Mutating a nanobody against a DinB-like protein

The target is a DinB-like domain-containing protein from Bacteroidota, possibly a single domain of it: MNIKKVEQQTIDVISQWQSDLNNFSMEQLLQKPAENSWSIGQVYIHLWMAAKGFFFKNIQRIATNDEKVKNGGSKTFSGYAVYIFGTMPSIKIEMPTSVSVQPNQPESKEQLIARMEEVKTMVHQAAAILPSLNSNAKVKHPFLGYLSAAEWFRLCIMHFNHHIQQKQRIKNHFGF

The starting nanobody, numbered sequentially along the chain, is: EVQLVESGGGLVQAGGSLRLSCVASGITVETGQLAWYRQPPGNERDWVATILKSVTFYADSVKGRFTVSRDNAKNTLYLQMNSLEPEDTATYYCWDHNSKIWGQGTLVTVSS

Folding the sequences together gives this model.
């Protein structure tokens, strides 16, 4: 994997989400197209939660030799498919323990801006240490199997890309 | 031969501060993957903080209160502990990832 290329691509995708964020009012960010659907604001919170609490948390575990780290192990069949195609097919894979739970609505536009900046900082920090990490040190993903730090790093851009269509559908629903 | 020697522990009141030192020999602190752990009385050794290159990681229980730093000229790792609570009472250990060597530990007691 070309770490600097993936880092820059990830920053570019997050920057696009930030650009769109600056064009929404708080009212627009909170509107839900249906009772059991997410608002655009909730999509932003979800992206932040998955990055901080799941993808980069597991990179931290590898860097700090957490007890969950295993030296070795393989991906599942679904895991191999995700990394071959470079796409994330379902919400289940994103945050396995919260599939049915809606993310919180954002408290403010400033909160969302700060959370996206936080994700960009985590991207840069992870990219800086990846070359020093043992590629055989892995943490288990419930559906994808054992993933290295580099593989956890790639999930961030895949996850942001996965939700672009959802953001666009919500925009189209309301006529933004 | 790798050696890690901690110092700076002692008795401090809640809300106080201490700075721990870990002097290394046989390894270079500047390029090392180094960590602080702590063992509360009667408990297992818990991870506290790790430094690798310019990136630091902290356990949630200490984030915002503890800071890891290095002095490359002295080949020394530091742990600055602020806003100490009785729950921070433990023997603190320096650990080198590559050699798997522990220091002897330094005792920190936080009184209420």
């Amino acid at each position: 994997m070309n770490i600097k290329k993936v880092e820059q691509q990830t920053i570019d995708v997050i920057s696009q989400w930030q650009s769109d964020l600056n064009n929404f009012s708080m009212e627009q960010l909170l509107q839900k197209p249906a009772e059991n659907s997410w608002s655009i604001g909730q999509v932003y919170i979800h992206l932040w939660m998955a990055a901080k609490g799941f993808f980069f948390k597991n990179i931290q575990r590898i860097a700090t030799n957490d007890e969950k780290v295993k030296n070795g192990g393989s991906k599942t069949f679904s895991g191999y498919a995700v990394y071959i195609f470079g796409t994330m097919p379902s919400i289940k894979i994103e945050m396995p323990t919260s599939v049915s739970v809606q993310p919180n609505q954002p408290e403010s536009k400033e909160q969302l801006i700060a959370r996206m900046e936080e994700v960009k900082t985590m991207v840069h920090q992870a990219a800086a240490i990846l070359p020093s990490l043992n590629s055989n040190a892995k943490v288990k993903h419930p559906f994808l199997g054992y993933l290295s730090a580099a593989e956890w790093f790639r999930l961030c851009i895949m996850h942001f890309n996965h939700h672009i269509q959802q953001k666009q559908r919500i925009k189209n629903h309301f006529g933004f | 031969e790798v050696q890690l020697v901690e110092s700076g522990g002692g008795l401090v009141q809640a809300g106080g501060s201490l700075r721990l030192s870990c002097v290394a020999s046989g390894i270079t602190v500047e390029t090392g993957q180094l960590a602080w752990y702590r063992q509360p009385p009667g408990n297992e050794r818990d991870w506290v903080a790790t430094i690798l290159k310019s990136v630091t990681f902290y356990a949630d229980s200490v984030k915002g209160r503890f800071t890891v730093s290095r002095d490359n000229a002295k080949n020394t790792l530091y742990l600055q502990m602020n806003s100490l609570e009785p729950e921070d009472t433990a023997t603190y250990y320096c650990w080198d990832h590559n050699s798997k060597i522990w220091g002897q530990g330094t005792l920190v007691t936080v009184s209420s």

All structures and outcomes described here come from prediction, and none from experiment.

1. The first mutant has histidine in place of Tyr58, in the binder's CDR2, and predicted affinity falls. The tyrosine only grazes the target's Gln60, yet with histidine the nanobody can no longer be placed reliably on the target. So slight a contact does not explain the loss. The starting design remains the parent sequence, the best so far and the base for the next mutation.

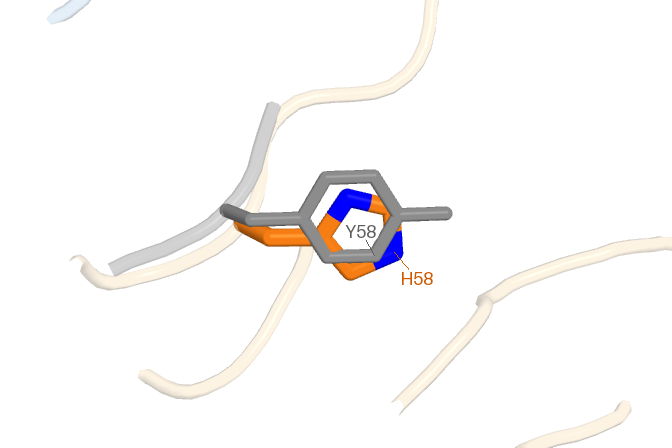
Histidine in place of Tyr58, with the old side chain gray and the new one orange; target residues, blue in these close-ups, are too distant to appear here. Each close-up shows one of several predicted models, with close polar atoms joined by dashes; only those that persist from model to model count as bonds in the text.

2. With lysine in place of Phe57, also in CDR2, predicted affinity falls. The phenylalanine ring rests against the target's Gln60, Ala63, Thr64 and Ile129, while the mutant has no dependable binding position. A flexible, charged chain is probably a poor substitute for a flat ring on this partly nonpolar helical surface. Phe57 stays.

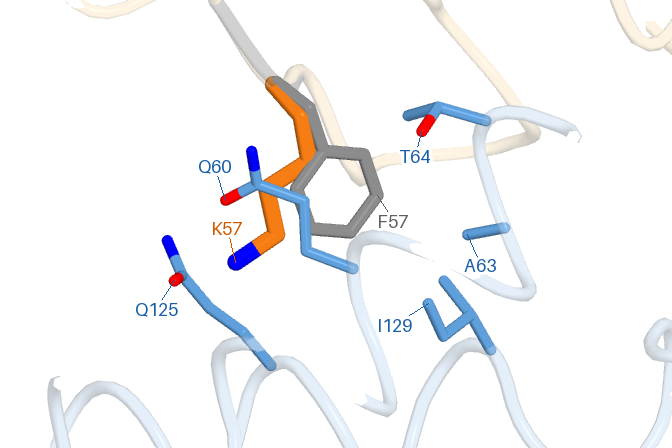
Lysine in place of Phe57, overlaid on the parent's pose, with target Gln60, Ala63, Thr64, Gln125 and Ile129.

3. Asparagine in place of Lys53, in CDR2, lowers predicted affinity. The lysine just brushes Ala128 and Ser132 of the target, and the mutant's placement is uncertain. The mutation shortens the side chain and removes a positive charge, but the contacts do not show whether either matters. The parent sequence is unchanged.

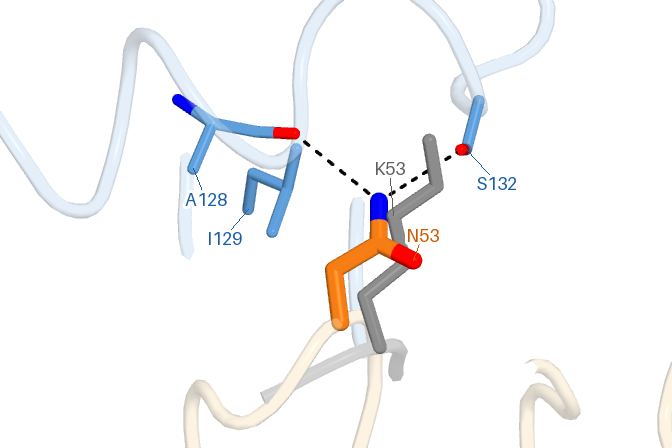
Asparagine in place of Lys53, near target Ala128, Ile129 and Ser132.

4. This mutant carries asparagine in place of His97, in CDR3. Predicted affinity rises. The histidine makes no consistent contact with the target, whereas the asparagine forms a hydrogen bond to Asn65, in a target loop. Amide side chains can both donate and accept hydrogen bonds, so they pair well, and this new bond is the likely source of the gain. Asn97 joins the parent sequence.

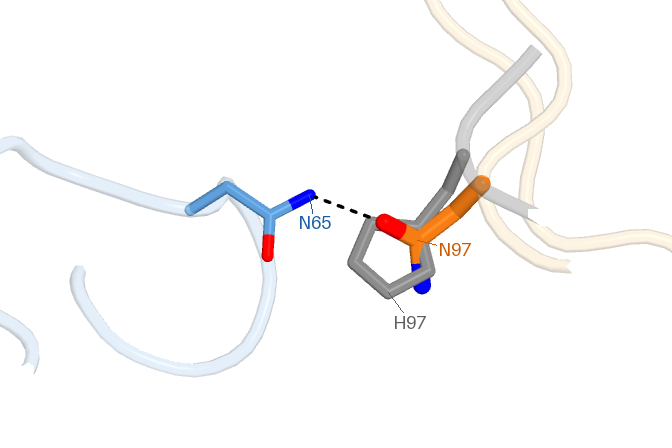
Asparagine in place of His97, with target Asn65.

5. With arginine in place of Gln33, in CDR1, predicted affinity rises sharply. Both residues hydrogen-bond to the backbone of the target's Ala63, so the contacts alone do not account for the size of the gain. Ala63 lies near the end of a helix, where backbone carbonyls are often exposed, and a positively charged guanidinium group may be a better partner for them than a neutral amide. The parent sequence now carries Arg33 and Asn97.

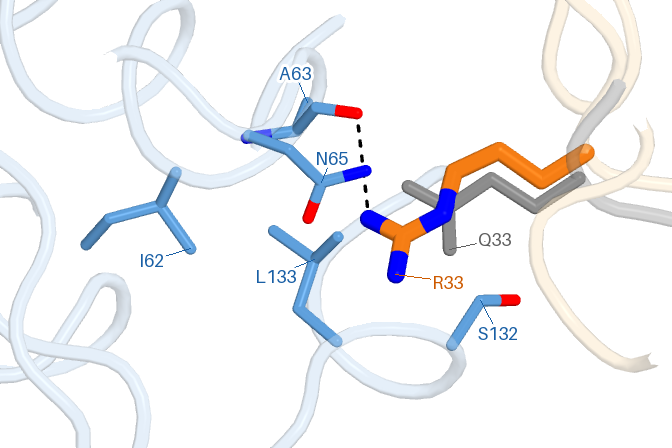
Arginine in place of Gln33, with target Ile62, Ala63, Asn65, Ser132 and Leu133.

6. Leucine in place of Phe57 brings a large fall in predicted affinity. The ring's packing against the target's Gln60, Ala63, Thr64 and Ile129 gives way to a complex that cannot be modelled with confidence. Leucine is nonpolar too, so hydrophobicity alone seems insufficient, and the breadth and flatness of the ring probably count. The mutation is dropped.

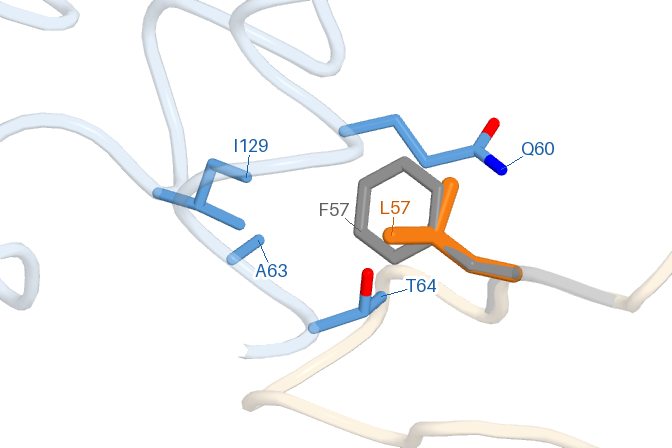
Leucine in place of Phe57, overlaid on the parent's pose, with target Gln60, Ala63, Thr64 and Ile129.

7. The next mutant has valine in place of Thr50, in CDR2, and predicted affinity falls steeply. The binder's threonine sits against the target's Thr64, but no reliable arrangement emerges with valine. The two side chains have nearly the same shape, with a methyl replacing the hydroxyl. That suggests the hydroxyl matters, although no hydrogen bond from it to the target is seen. Thr50 is kept.

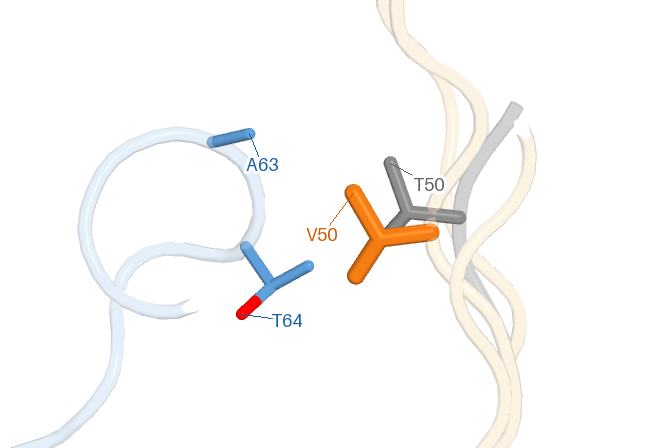
Valine in place of Thr50, overlaid on the parent's pose, with target Ala63 and Thr64.

8. With glycine in place of Arg33, predicted affinity falls a long way. The arginine hydrogen-bonds to the backbone of the target's Ala63, and the glycine mutant finds no well-defined position. Glycine has no side chain to span that distance and may also loosen CDR1. The parent sequence retains Arg33.

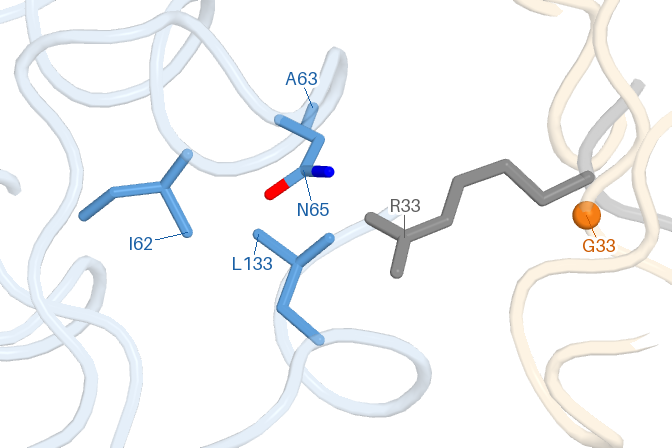
Glycine in place of Arg33, with target Ile62, Ala63, Asn65 and Leu133.

9. Isoleucine in place of Thr50 sends predicted affinity far down. Where threonine lies against the target's Thr64, isoleucine leaves the binding position unresolved. Like valine, it keeps threonine's branching at the beta carbon and lacks the hydroxyl, and its extra nonpolar bulk does not appear to compensate. The mutation is not kept.

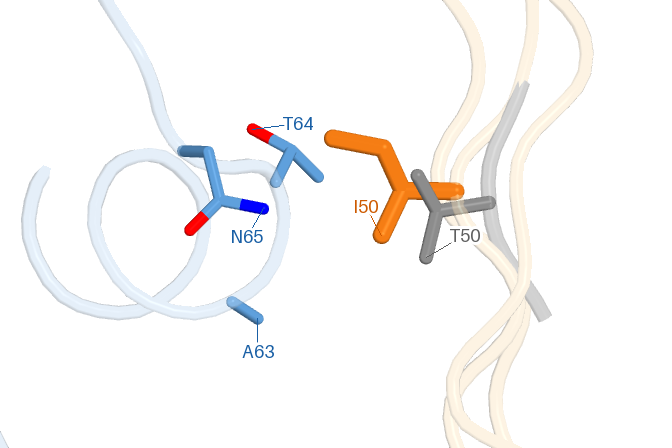
Isoleucine in place of Thr50, overlaid on the parent's pose, with target Ala63, Thr64 and Asn65.

10. With tryptophan in place of Phe57, predicted affinity holds about level. The indole covers the same target residues as the phenyl ring, Gln60, Ala63, Thr64 and Ile129, and the binder's Arg33 now also leans against Ala63. The site apparently has room for a larger aromatic face but offers no clear reward for it. The parent sequence keeps Phe57.

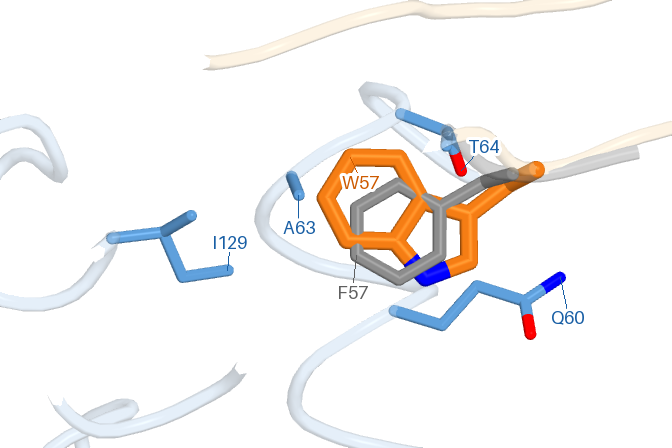
Tryptophan in place of Phe57, with target Gln60, Ala63, Thr64 and Ile129.

11. This mutant has tyrosine in place of Phe57. Predicted affinity falls. The ring still meets the target's Gln60, Ala63, Thr64 and Ile129, so no lost contact explains the result. Size alone is an unlikely cause, since tryptophan is tolerated. The hydroxyl at the ring's tip may instead give up contact with water without finding a partner in return. Phe57 remains.

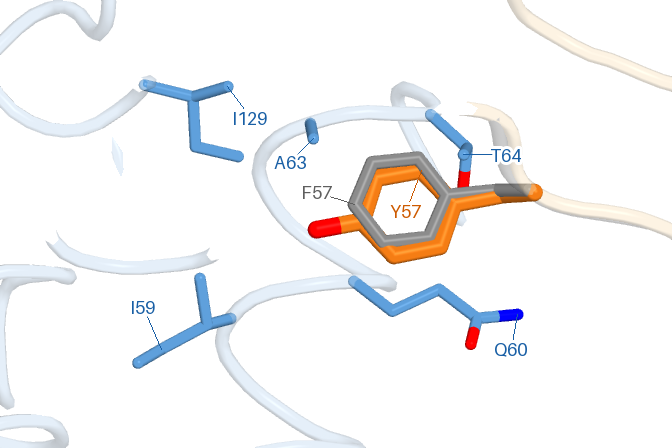
Tyrosine in place of Phe57, with target Ile59, Gln60, Ala63, Thr64 and Ile129.

12. Tyrosine in place of Thr50 causes a steep fall in predicted affinity. The threonine's contact with the target's Thr64 is replaced by no trustworthy pose at all. Tyrosine does carry a hydroxyl, but on the far end of a large ring, where it probably cannot stand in for one close to the backbone. The parent sequence stays as it is.

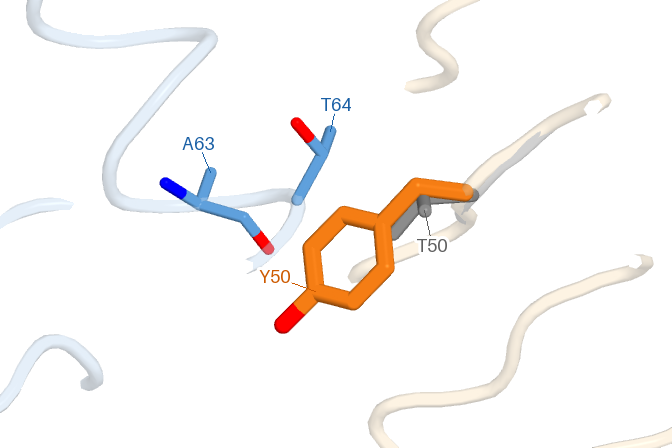
Tyrosine in place of Thr50, overlaid on the parent's pose, with target Ala63 and Thr64.

13. With isoleucine in place of Leu52, in CDR2, predicted affinity rises. The leucine lies against the target's Ile129 and Ser132; the isoleucine keeps Ile129 and exchanges Ser132 for Ala63. The binder's Arg33 also gains hydrogen bonds to the Ile62 backbone and to Asn65, and rests against Ala63. Moving the branch point of this side chain seems to improve the nonpolar fit and let the arginine settle closer, though the two effects cannot be separated. Ile52 joins Arg33 and Asn97 in the parent sequence.

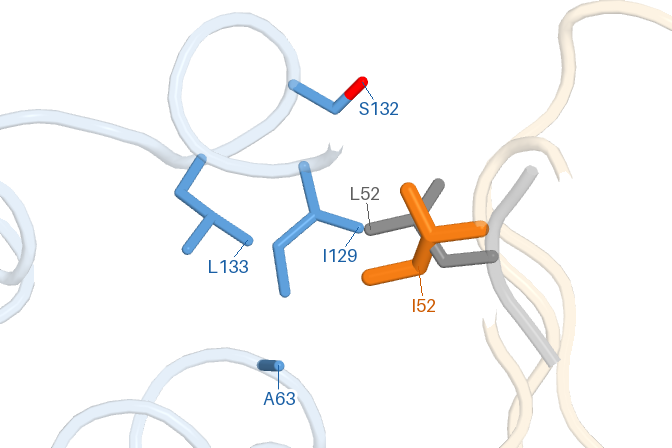
Isoleucine in place of Leu52, with target Ala63, Ile129, Ser132 and Leu133.

14. Glutamine in place of Arg33 restores the starting residue, and predicted affinity falls. The arginine hydrogen-bonds to the target's Asn65 and to the backbone of Ile62 and Ala63, while also lying against Ala63. The glutamine gives all this up for a hydrogen bond to the backbone of Ser132. Arginine is thus favored with either leucine or isoleucine at binder position 52, plausibly for its reach and its charged, hydrogen-donating tip. Arg33 stays.

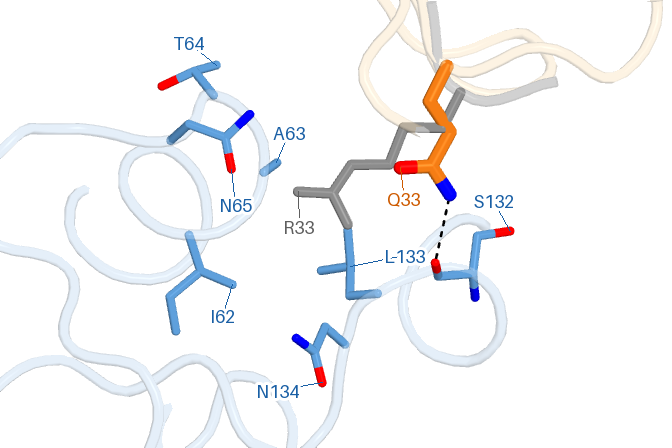
Glutamine in place of Arg33, with target Ile62, Ala63, Thr64, Asn65, Ser132, Leu133 and Asn134.

15. With leucine in place of Thr50, the fall in predicted affinity is large. The parent's threonine touches the target's Thr64, while the mutant cannot be positioned with any certainty. Leucine branches farther from the backbone than valine or isoleucine and shares their outcome, so a different nonpolar shape does not seem to replace a small polar residue. Thr50 is retained.

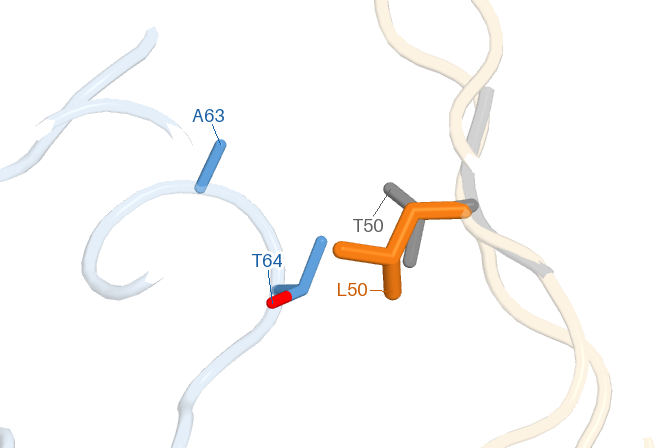
Leucine in place of Thr50, overlaid on the parent's pose, with target Ala63 and Thr64.

16. This mutant has glutamine in place of Thr50, and predicted affinity falls sharply. Instead of threonine's fit against the target's Thr64, there is only a doubtful placement. Glutamine can form hydrogen bonds, but its polar group sits on a longer, more flexible chain, so polarity by itself appears not to be enough. The mutation is discarded.

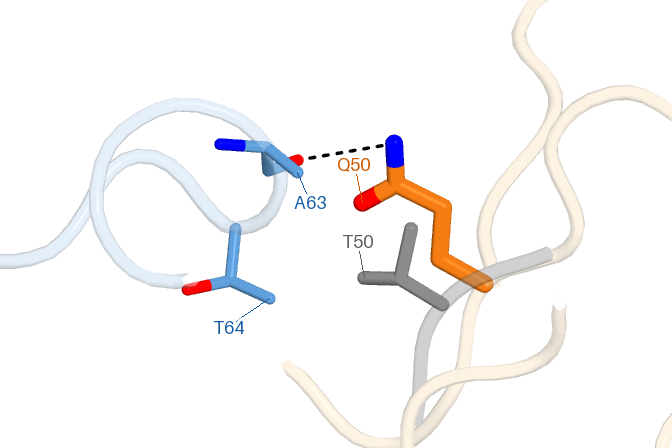
Glutamine in place of Thr50, with target Ala63 and Thr64.

17. Alanine in place of Thr50 lowers predicted affinity greatly. Threonine reaches the target's Thr64, whereas the alanine mutant yields no convincing complex. Alanine is smaller, so crowding cannot explain every loss at this position. The likeliest reading is that threonine's compact shape and nearby hydroxyl are needed together, at the interface or within the nanobody itself. The parent sequence keeps Thr50.

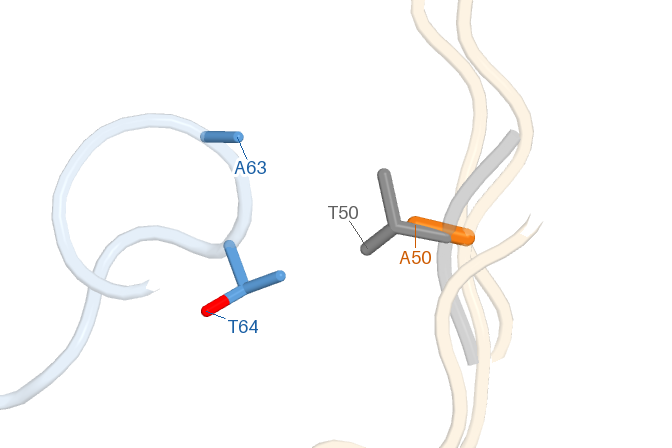
Alanine in place of Thr50, overlaid on the parent's pose, with target Ala63 and Thr64.

The best design is mutant 13, which differs from the start by Arg33, Ile52 and Asn97. Its predicted affinity is far higher than that of the starting design, and its interface is modelled with confidence.

Its sequence is: EVQLVESGGGLVQAGGSLRLSCVASGITVETGRLAWYRQPPGNERDWVATIIKSVTFYADSVKGRFTVSRDNAKNTLYLQMNSLEPEDTATYYCWDNNSKIWGQGTLVTVSS

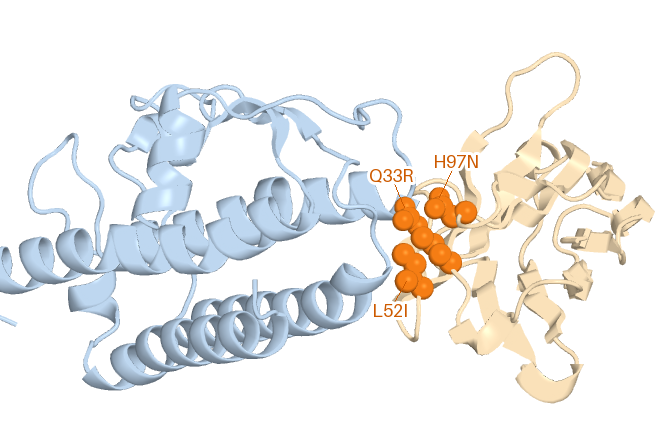
The whole final complex, with the target pale blue, the binder pale orange and the side chains that differ from the start as orange spheres.

The predictions favor a binder that covers the target's helical surface around Gln60, Ala63, Thr64, Gln125 and Ile129 and forms hydrogen bonds at its edge. For those bonds they favor arginine at binder position 33, reaching the target's Ile62 and Ala63 backbone and Asn65, and asparagine at position 97, also pairing with Asn65.

For packing, they favor phenylalanine at binder position 57, with tryptophan about equal, and isoleucine at 52 against the target's Ala63 and Ile129. Position 50, against the target's Thr64, prefers threonine to every alternative tried. The binder's framework Trp47 also meets Thr64, and its Val55 meets Gln125 and Ile129, but neither is tested by mutation.

The predictions disfavor glycine or glutamine at binder position 33, lysine, leucine or tyrosine at 57, and even a close mimic such as valine at 50. They also favor leaving the binder's Lys53 and Tyr58 alone: both make only slight contact, yet the one replacement tried at each lowers predicted affinity.